Stepwise mutation of a minibinder against a bacterial IS3/IS911 family transposase

Target, an IS3/IS911 family transposase protein: MKRPESAYMTTETKQKYTAEYKDNAVKRANESSNVAETARELGIKPNTLYNWVYQFSQRTNPDKPERTDEHLYDELKQLRKEVARLKEERDILKKAAAYFARETR

Starting binder: MSEEIRREIRRLREEIAEEIEEMIELDRKISILLSELARAIREVPENGEILRELLRELEFLKRALGEFGEELGRALEELIREVEEALR

Predicted complex (target, then binder):
Amino acid sequence: MKRPESAYMTTETKQKYTAEYKDNAVKRANESSNVAETARELGIKPNTLYNWVYQFSQRTNPDKPERTDEHLYDELKQLRKEVARLKEERDILKKAAAYFARETR
Amino acid sequence: MSEEIRREIRRLREEIAEEIEEMIELDRKISILLSELARAIREVPENGEILRELLRELEFLKRALGEFGEELGRALEELIREVEEALR
Repeated sequence: MKRPESAYMTTETKQKYTAEYKDNAVKRANESSNVAETARELGIKPNTLYNWVYQFSQRTNPDKPERTDEHLYDELKQLRKEVARLKEERDILKKAAAYFARETR
Repeated sequence: MSEEIRREIRRLREEIAEEIEEMIELDRKISILLSELARAIREVPENGEILRELLRELEFLKRALGEFGEELGRALEELIREVEEALR
């Protein structure tokens, strides 16, 4: 397994919760289905992580009990659009990197 | 059915995270290349044809980026200025 060199830019030393850190923490909690254990592993209070998981759920749909499939379908549709947009931008960046790498030989 | 949709949503979220990480790395890589190129143009004159071609590519990239990469956008503006100065 490779260690990410970009992890050098994380804010572990500043004790701030970046959007990226919060997103990763929520992802881990959802995968494990155990918020308290995940919070202990990350060194944060369980209430903090629980609030992040709840906030993330509210942004996409505040409640899934009534029309869960419709909510999930709407989220699926939006995520597909975002993936396509990011891939298009990534392809532009890849072409730029190749071009400028040639120019700086 | 619902589980299939939830699984696809998780997959797409993972894919988005991977794309964003790759784009951040590309942003950093390109910013470094632009800085190196700006320095090279200041130190060694290039012919006008090469500089004009480079300027066209820089303007295209500037328009294509939209709002992504504010740091990259600044490096791009600086290089454009260096190329324009070299063309005078």

All structures and binding outcomes described here were computed, and none was measured.

Step 1 introduced E8->R into the binder's first helix, where E8 lay against target L76 and formed a salt bridge with target R80. In short, binding was predicted to be worse, and the starting design remained the parent sequence. The variant could not be placed reliably on the target. Reversing the charge probably replaced attraction to that arginine with repulsion.

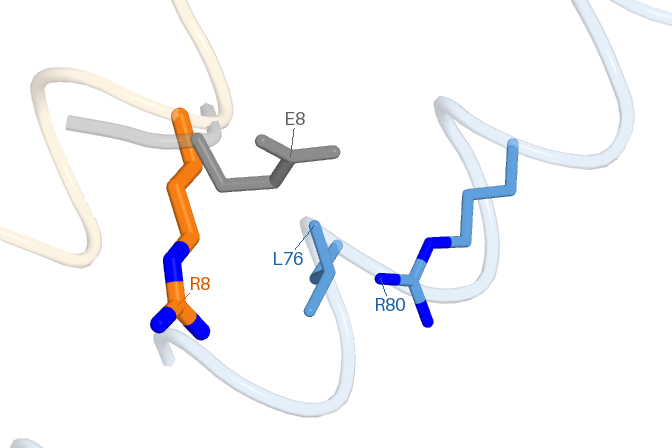
Binder E8->R beside target L76 and R80, with the old side chain in gray, the new one in orange and target residues in blue. Here and below, any dashes link polar atoms that lie close in one sampled model; the text follows the consensus of the predictions, so the two can differ.

Step 2 made I5->T near the binder's N terminus, where I5 touched target L72. For this variant, the predicted affinity declined, and the mutation was dropped. No dependable binding mode emerged. Threonine is smaller and more polar than isoleucine and presumably covered the target leucine less well.

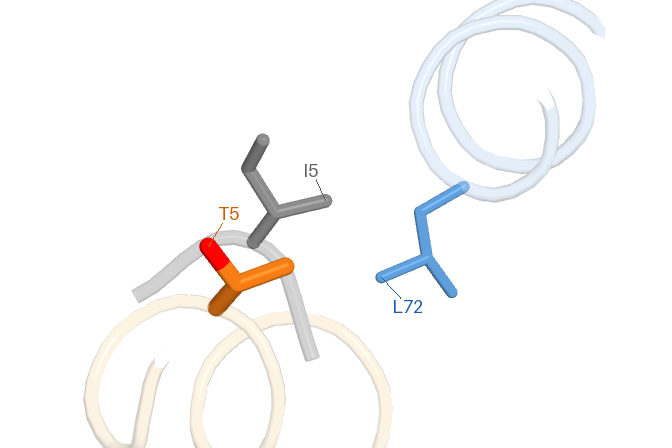
Binder I5->T beside target L72.

Step 3 tested M23->N midway along the first helix, where methionine contacted target L86, E89, R90 and L93. Compared with the parent sequence, the mutation produced tighter predicted binding and was carried forward. N23 lay against target R90 and L93, and binder I16 gained a contact with target L79. A shorter, polar side chain may have suited this partly charged patch and let the helices settle together.

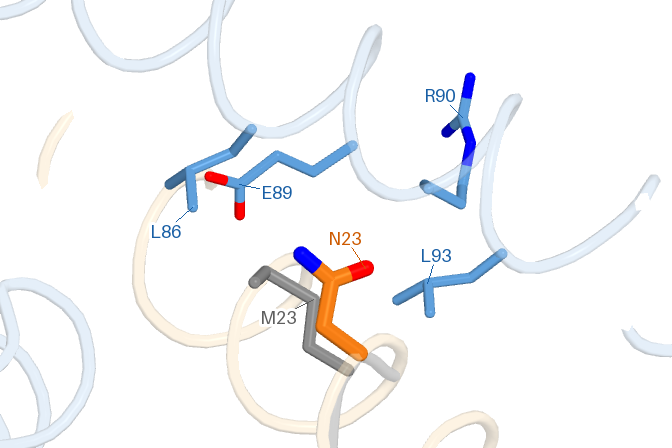
Binder M23->N among target L86, E89, R90 and L93.

Step 4 combined R13->S, I16->L, I30->L and L58->F. R13 had formed a salt bridge with target E75 and touched target L79, while I16 sat among target L79, E82, V83 and L86. I30 had contacted target L93, A97 and F100, the last of which also met binder L58. The sequence containing these mutations was predicted to bind far more loosely and was discarded. Its position on the target was uncertain. Loss of the salt bridge or altered nonpolar packing could have contributed, but their effects could not be separated.

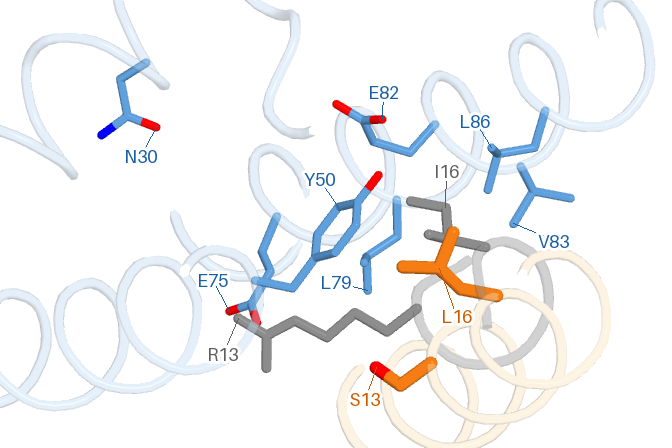
Binder I16->L and R13->S with target residues including E75, L79, E82, V83 and L86.

Step 5 introduced E19->R, replacing a glutamate that rested on target L86 and K87 and paired with target R90. The prediction, in brief, was much worse binding, so the parent sequence stood. No reliable complex was obtained. An arginine facing target K87 and R90 probably brought like charges together.

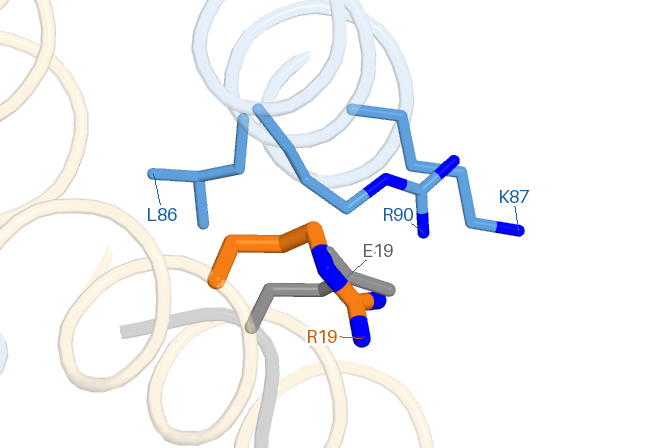
Binder E19->R beside target L86, K87 and R90.

Step 6 made A64->L in the second helix, where alanine touched target I92. The computed affinity of this variant fell sharply, and A64 was retained. The model found no convincing placement, possibly because the gap opposite the target isoleucine was too narrow for leucine.

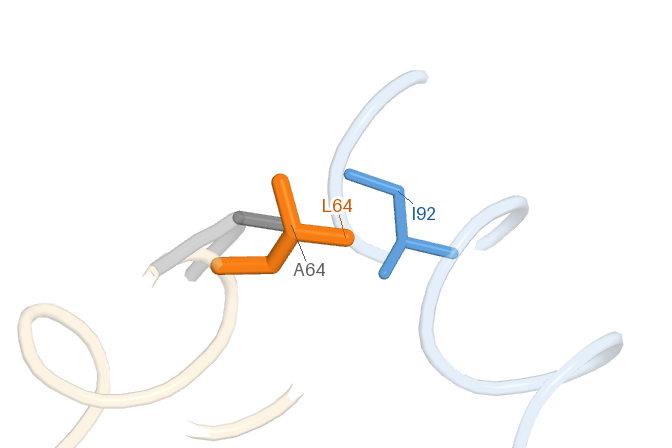
Binder A64->L beside target I92.

Step 7 combined R13->I, I20->Y, E22->W and L58->Y. R13 and E22 had formed salt bridges with target E75 and K94 and touched target L79 and R90, respectively. I20 had met target L86, and L58 had met target F100. Relative to the parent sequence, the set produced far looser predicted binding and was not kept. Its contacts could not be assigned reliably. Removing salt bridges while adding bulky aromatic rings may have spoiled both charge pairing and fit, although no single mutation could be blamed.

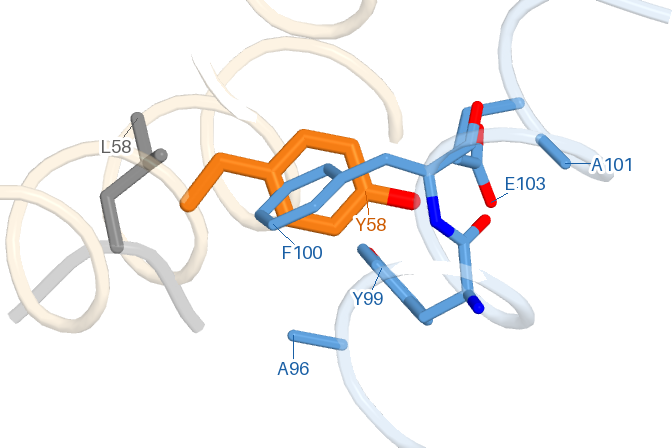
Binder L58->Y with target A96, Y99, F100, A101 and E103.

Step 8 tested A40->Q late in the first helix, where alanine had no persistent target contact. The sequence containing it bound more tightly in the model and became the parent sequence. Q40 reached target T104, suggesting that the longer side chain extended the interface onto the target's C-terminal tail.

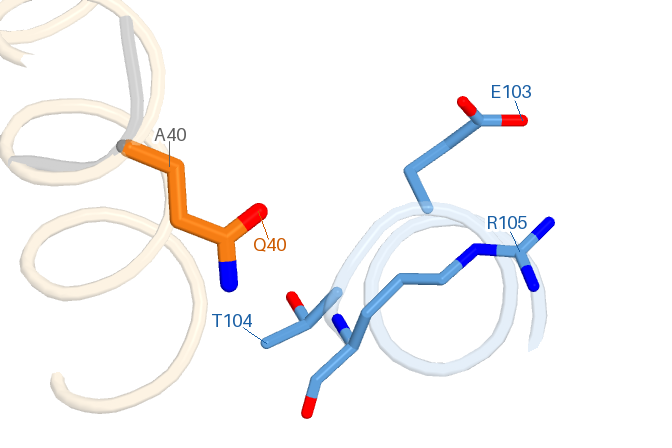
Binder A40->Q beside target E103, T104 and R105.

Step 9 combined I5->G, I24->E, Q40->R and L61->Y. Binder I5, Q40 and L61 had touched target L72, T104 and A96, respectively, while I24 had no lasting partner. In short, far worse binding was predicted, and the set was rejected. R40 hydrogen bonded to the backbone of target E103 and T104, but Y61 only grazed target I92, and neither G5 nor E24 held a contact. The binder shifted, separating its R6 from target L72 and its I16 from target L79. N23 also lost a hydrogen bond that it had made to the target L86 backbone in the parent sequence. Glycine, which lacks a side chain and tends to destabilize helices, was one plausible contributor.

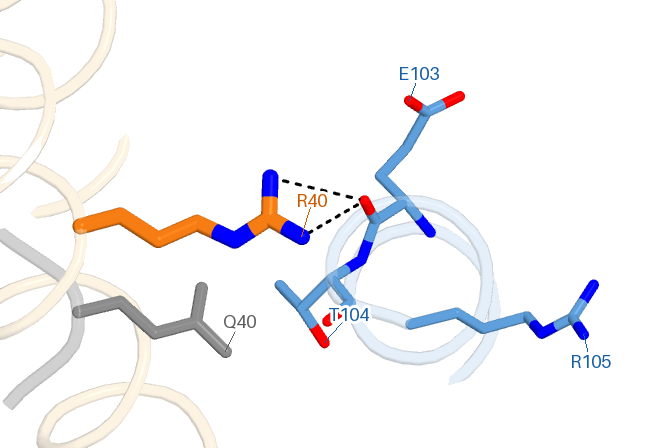
Binder Q40->R beside target E103, T104 and R105.

Step 10 made L61->Y alone, replacing the second-helix leucine that rested on target A96. For this variant, the predicted affinity held roughly steady, and the parent sequence was retained. The binder shifted, and Y61 contacted target I92, K95, A96 and F100, yet this broader contact brought no evident benefit. Tyrosine by itself was therefore unlikely to explain step 9.

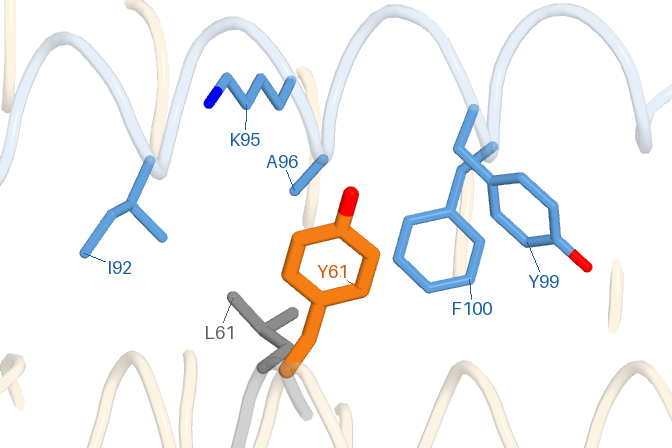
Binder L61->Y with target I92, K95, A96, Y99 and F100.

Step 11 combined E22->D, N23->F, Q40->E and E71->R. E22 had touched target R90 and paired with target K94. N23 had hydrogen bonded to the target L86 backbone and contacted target E89, R90 and L93. Q40 had met target T104, whereas E71, in the third helix, had no stable partner. Against the parent sequence, these mutations produced much looser computed binding and were abandoned. No trustworthy arrangement was found. Phenylalanine could not supply the asparagine's hydrogen bond, and E40 may have repelled target E103, but neither effect was tested alone.

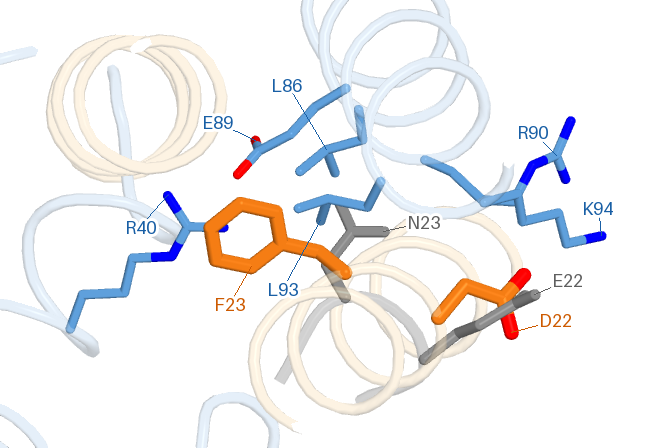
Binder N23->F and E22->D with target residues including L86, E89, R90, L93 and K94.

Step 12 repeated E8->R in the current parent sequence, where E8 touched target L76 but showed no salt bridge. The sequence containing the mutation was predicted to bind far more loosely, and E8 stayed. Again the variant had no reliable placement. Positive charge near target R80 may have been unfavorable even with no salt bridge to lose.

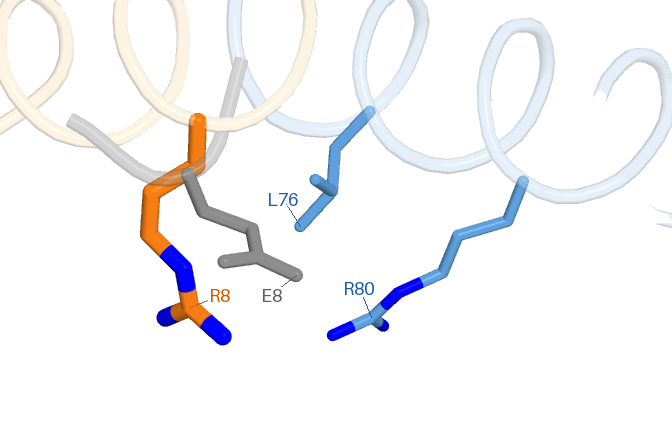
Binder E8->R beside target L76 and R80.

Step 13 introduced L26->K, replacing a first-helix leucine that lay against target L93 and K94. Put briefly, binding was expected to be much worse, and the mutation was discarded. K26 contacted target R90 and L93. Binder E22 lost its contact with target R90 and its salt bridge with target K94, and binder L33 left target A97. A lysine close to these basic target residues probably disturbed the neighboring interactions as well as its own site.

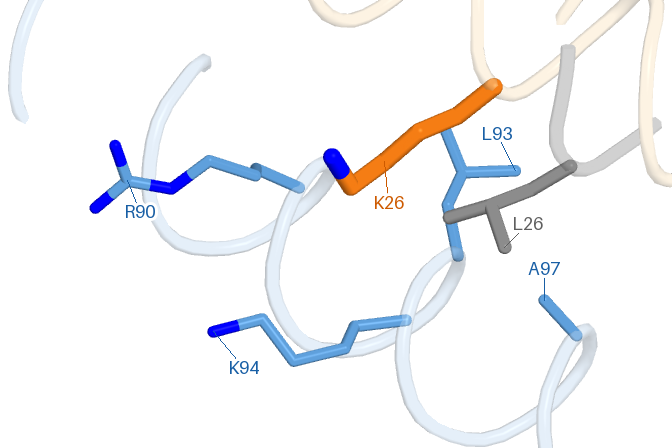
Binder L26->K with target R90, L93, K94 and A97.

Step 14 combined R13->K, E19->L, I30->L and E36->A. R13 had paired with target E75 and touched target L79, and E19 had paired with target R90 and touched target L86 and K87. I30 had met target L93 and A97, and E36 had met target T104. For this variant, the predicted affinity improved, and all four mutations entered the parent sequence. K13 preserved the arginine's interactions, L19 lay across target V83, L86, K87 and R90, L30 met target A96, and A36 only brushed target T104. As the binder shifted, L26 reached target R90 and Q40 hydrogen bonded to the target E103 backbone, while L33 lost target F100 and T104. L19 may have compensated for the lost salt bridge through nonpolar packing, without the repulsion proposed for arginine in step 5, but the gain could be assigned only to the set.

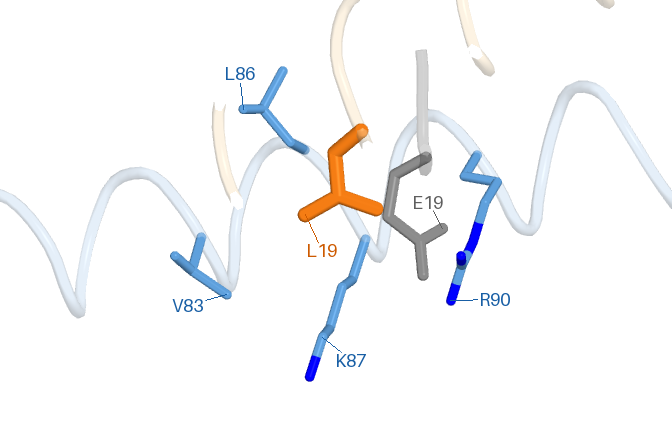
Binder E19->L among target V83, L86, K87 and R90.

Step 15 tested A17->S at a first-helix position with no consistent target contact. Compared with the parent sequence, it produced about equivalent predicted binding and was not adopted. S17 only skimmed target Q55, suggesting that this small change lay outside the main interface.

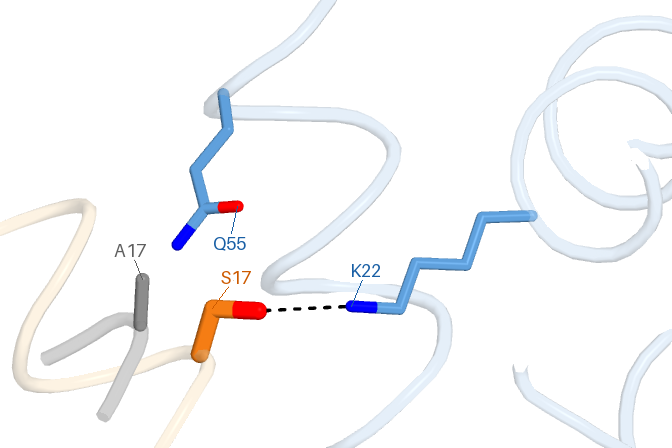
Binder A17->S with target K22 and Q55.

Step 16 combined I16->V, L54->A, E67->V and E71->D. I16 had contacted target L79, E82, V83 and L86, and L54, in the second helix, had contacted target Y99, F100 and E103. Neither the loop residue E67 nor E71 had a steady partner. The resulting sequence bound far more loosely in the model and was set aside. V16 kept only target E82 and L86, A54 scarcely reached target Y99, V67 grazed target E89, and D71 remained unengaged. Binder F68 gained target E89 and I92, but Q40 lost its hydrogen bond and L65 lost target L93. Shortening I16 and L54 together probably removed more useful packing than the loop supplied.

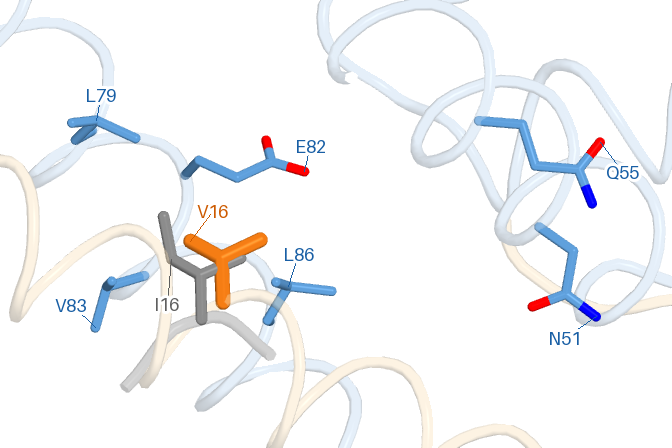
Binder I16->V with target residues including L79, E82, V83 and L86.

Step 17 combined L30->Y, L37->E, E67->N and F68->H. L30 had touched target A96, and L37 had touched target F100 and E103, while the two loop residues had no persistent contacts. In short, worse binding was predicted, and the parent sequence was kept. Y30 met target A97 and H68 met target E89 and I92, but E37 held no contact. The binder shifted, with L26 losing target R90 and L33 losing target A97 and A101. Glutamate was plausibly a poor match for the aromatic and acidic patch that L37 had covered, although its effect was not isolated.

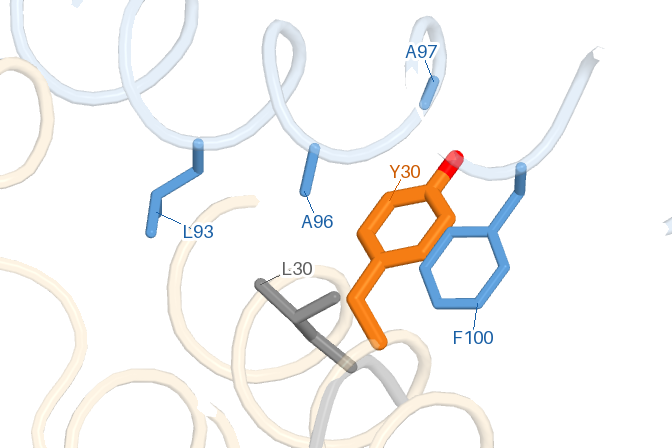
Binder L30->Y with target L93, A96, A97 and F100.

The best design overall came from step 14 and carried R13->K, E19->L, M23->N, I30->L, E36->A and A40->Q. It was predicted to bind far better than the starting design, and its interface was modelled with confidence.

Final binder: MSEEIRREIRRLKEEIAELIEENIELDRKLSILLSALARQIREVPENGEILRELLRELEFLKRALGEFGEELGRALEELIREVEEALR

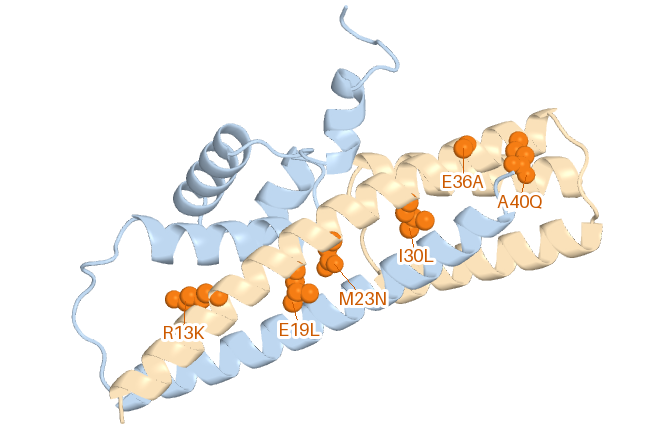
The final complex, with the target in pale blue, the binder in pale orange and side chains that differ from the start as orange spheres.

Taken together, the predictions favored a long nonpolar stripe running along the target helix from L72 to F100. Binder I5, I9, L12, I16, L19 and I20 covered target L72 through L86. Binder L26, L30, L33, L34 and L37 continued the stripe, and L54, L58, L61, A64 and L65 flanked it from the second helix, with alanine preferred to leucine at position 64. Among polar side chains, single mutations supported asparagine at binder position 23 and glutamine at 40. The best design also kept complementary charges, with binder K13 opposite target E75 and binder E15 opposite target K87.

The predictions disfavored positive charge at binder positions 8, 19 and 26, all near basic target residues, as well as a smaller, polar residue at 5. Less certainly, because these mutations came only in groups, they argued against shortening binder I16 and L54, removing the positive charge at 13, placing an acid at 37, or adding aromatic bulk at 20, 22, 23, 30 and 58.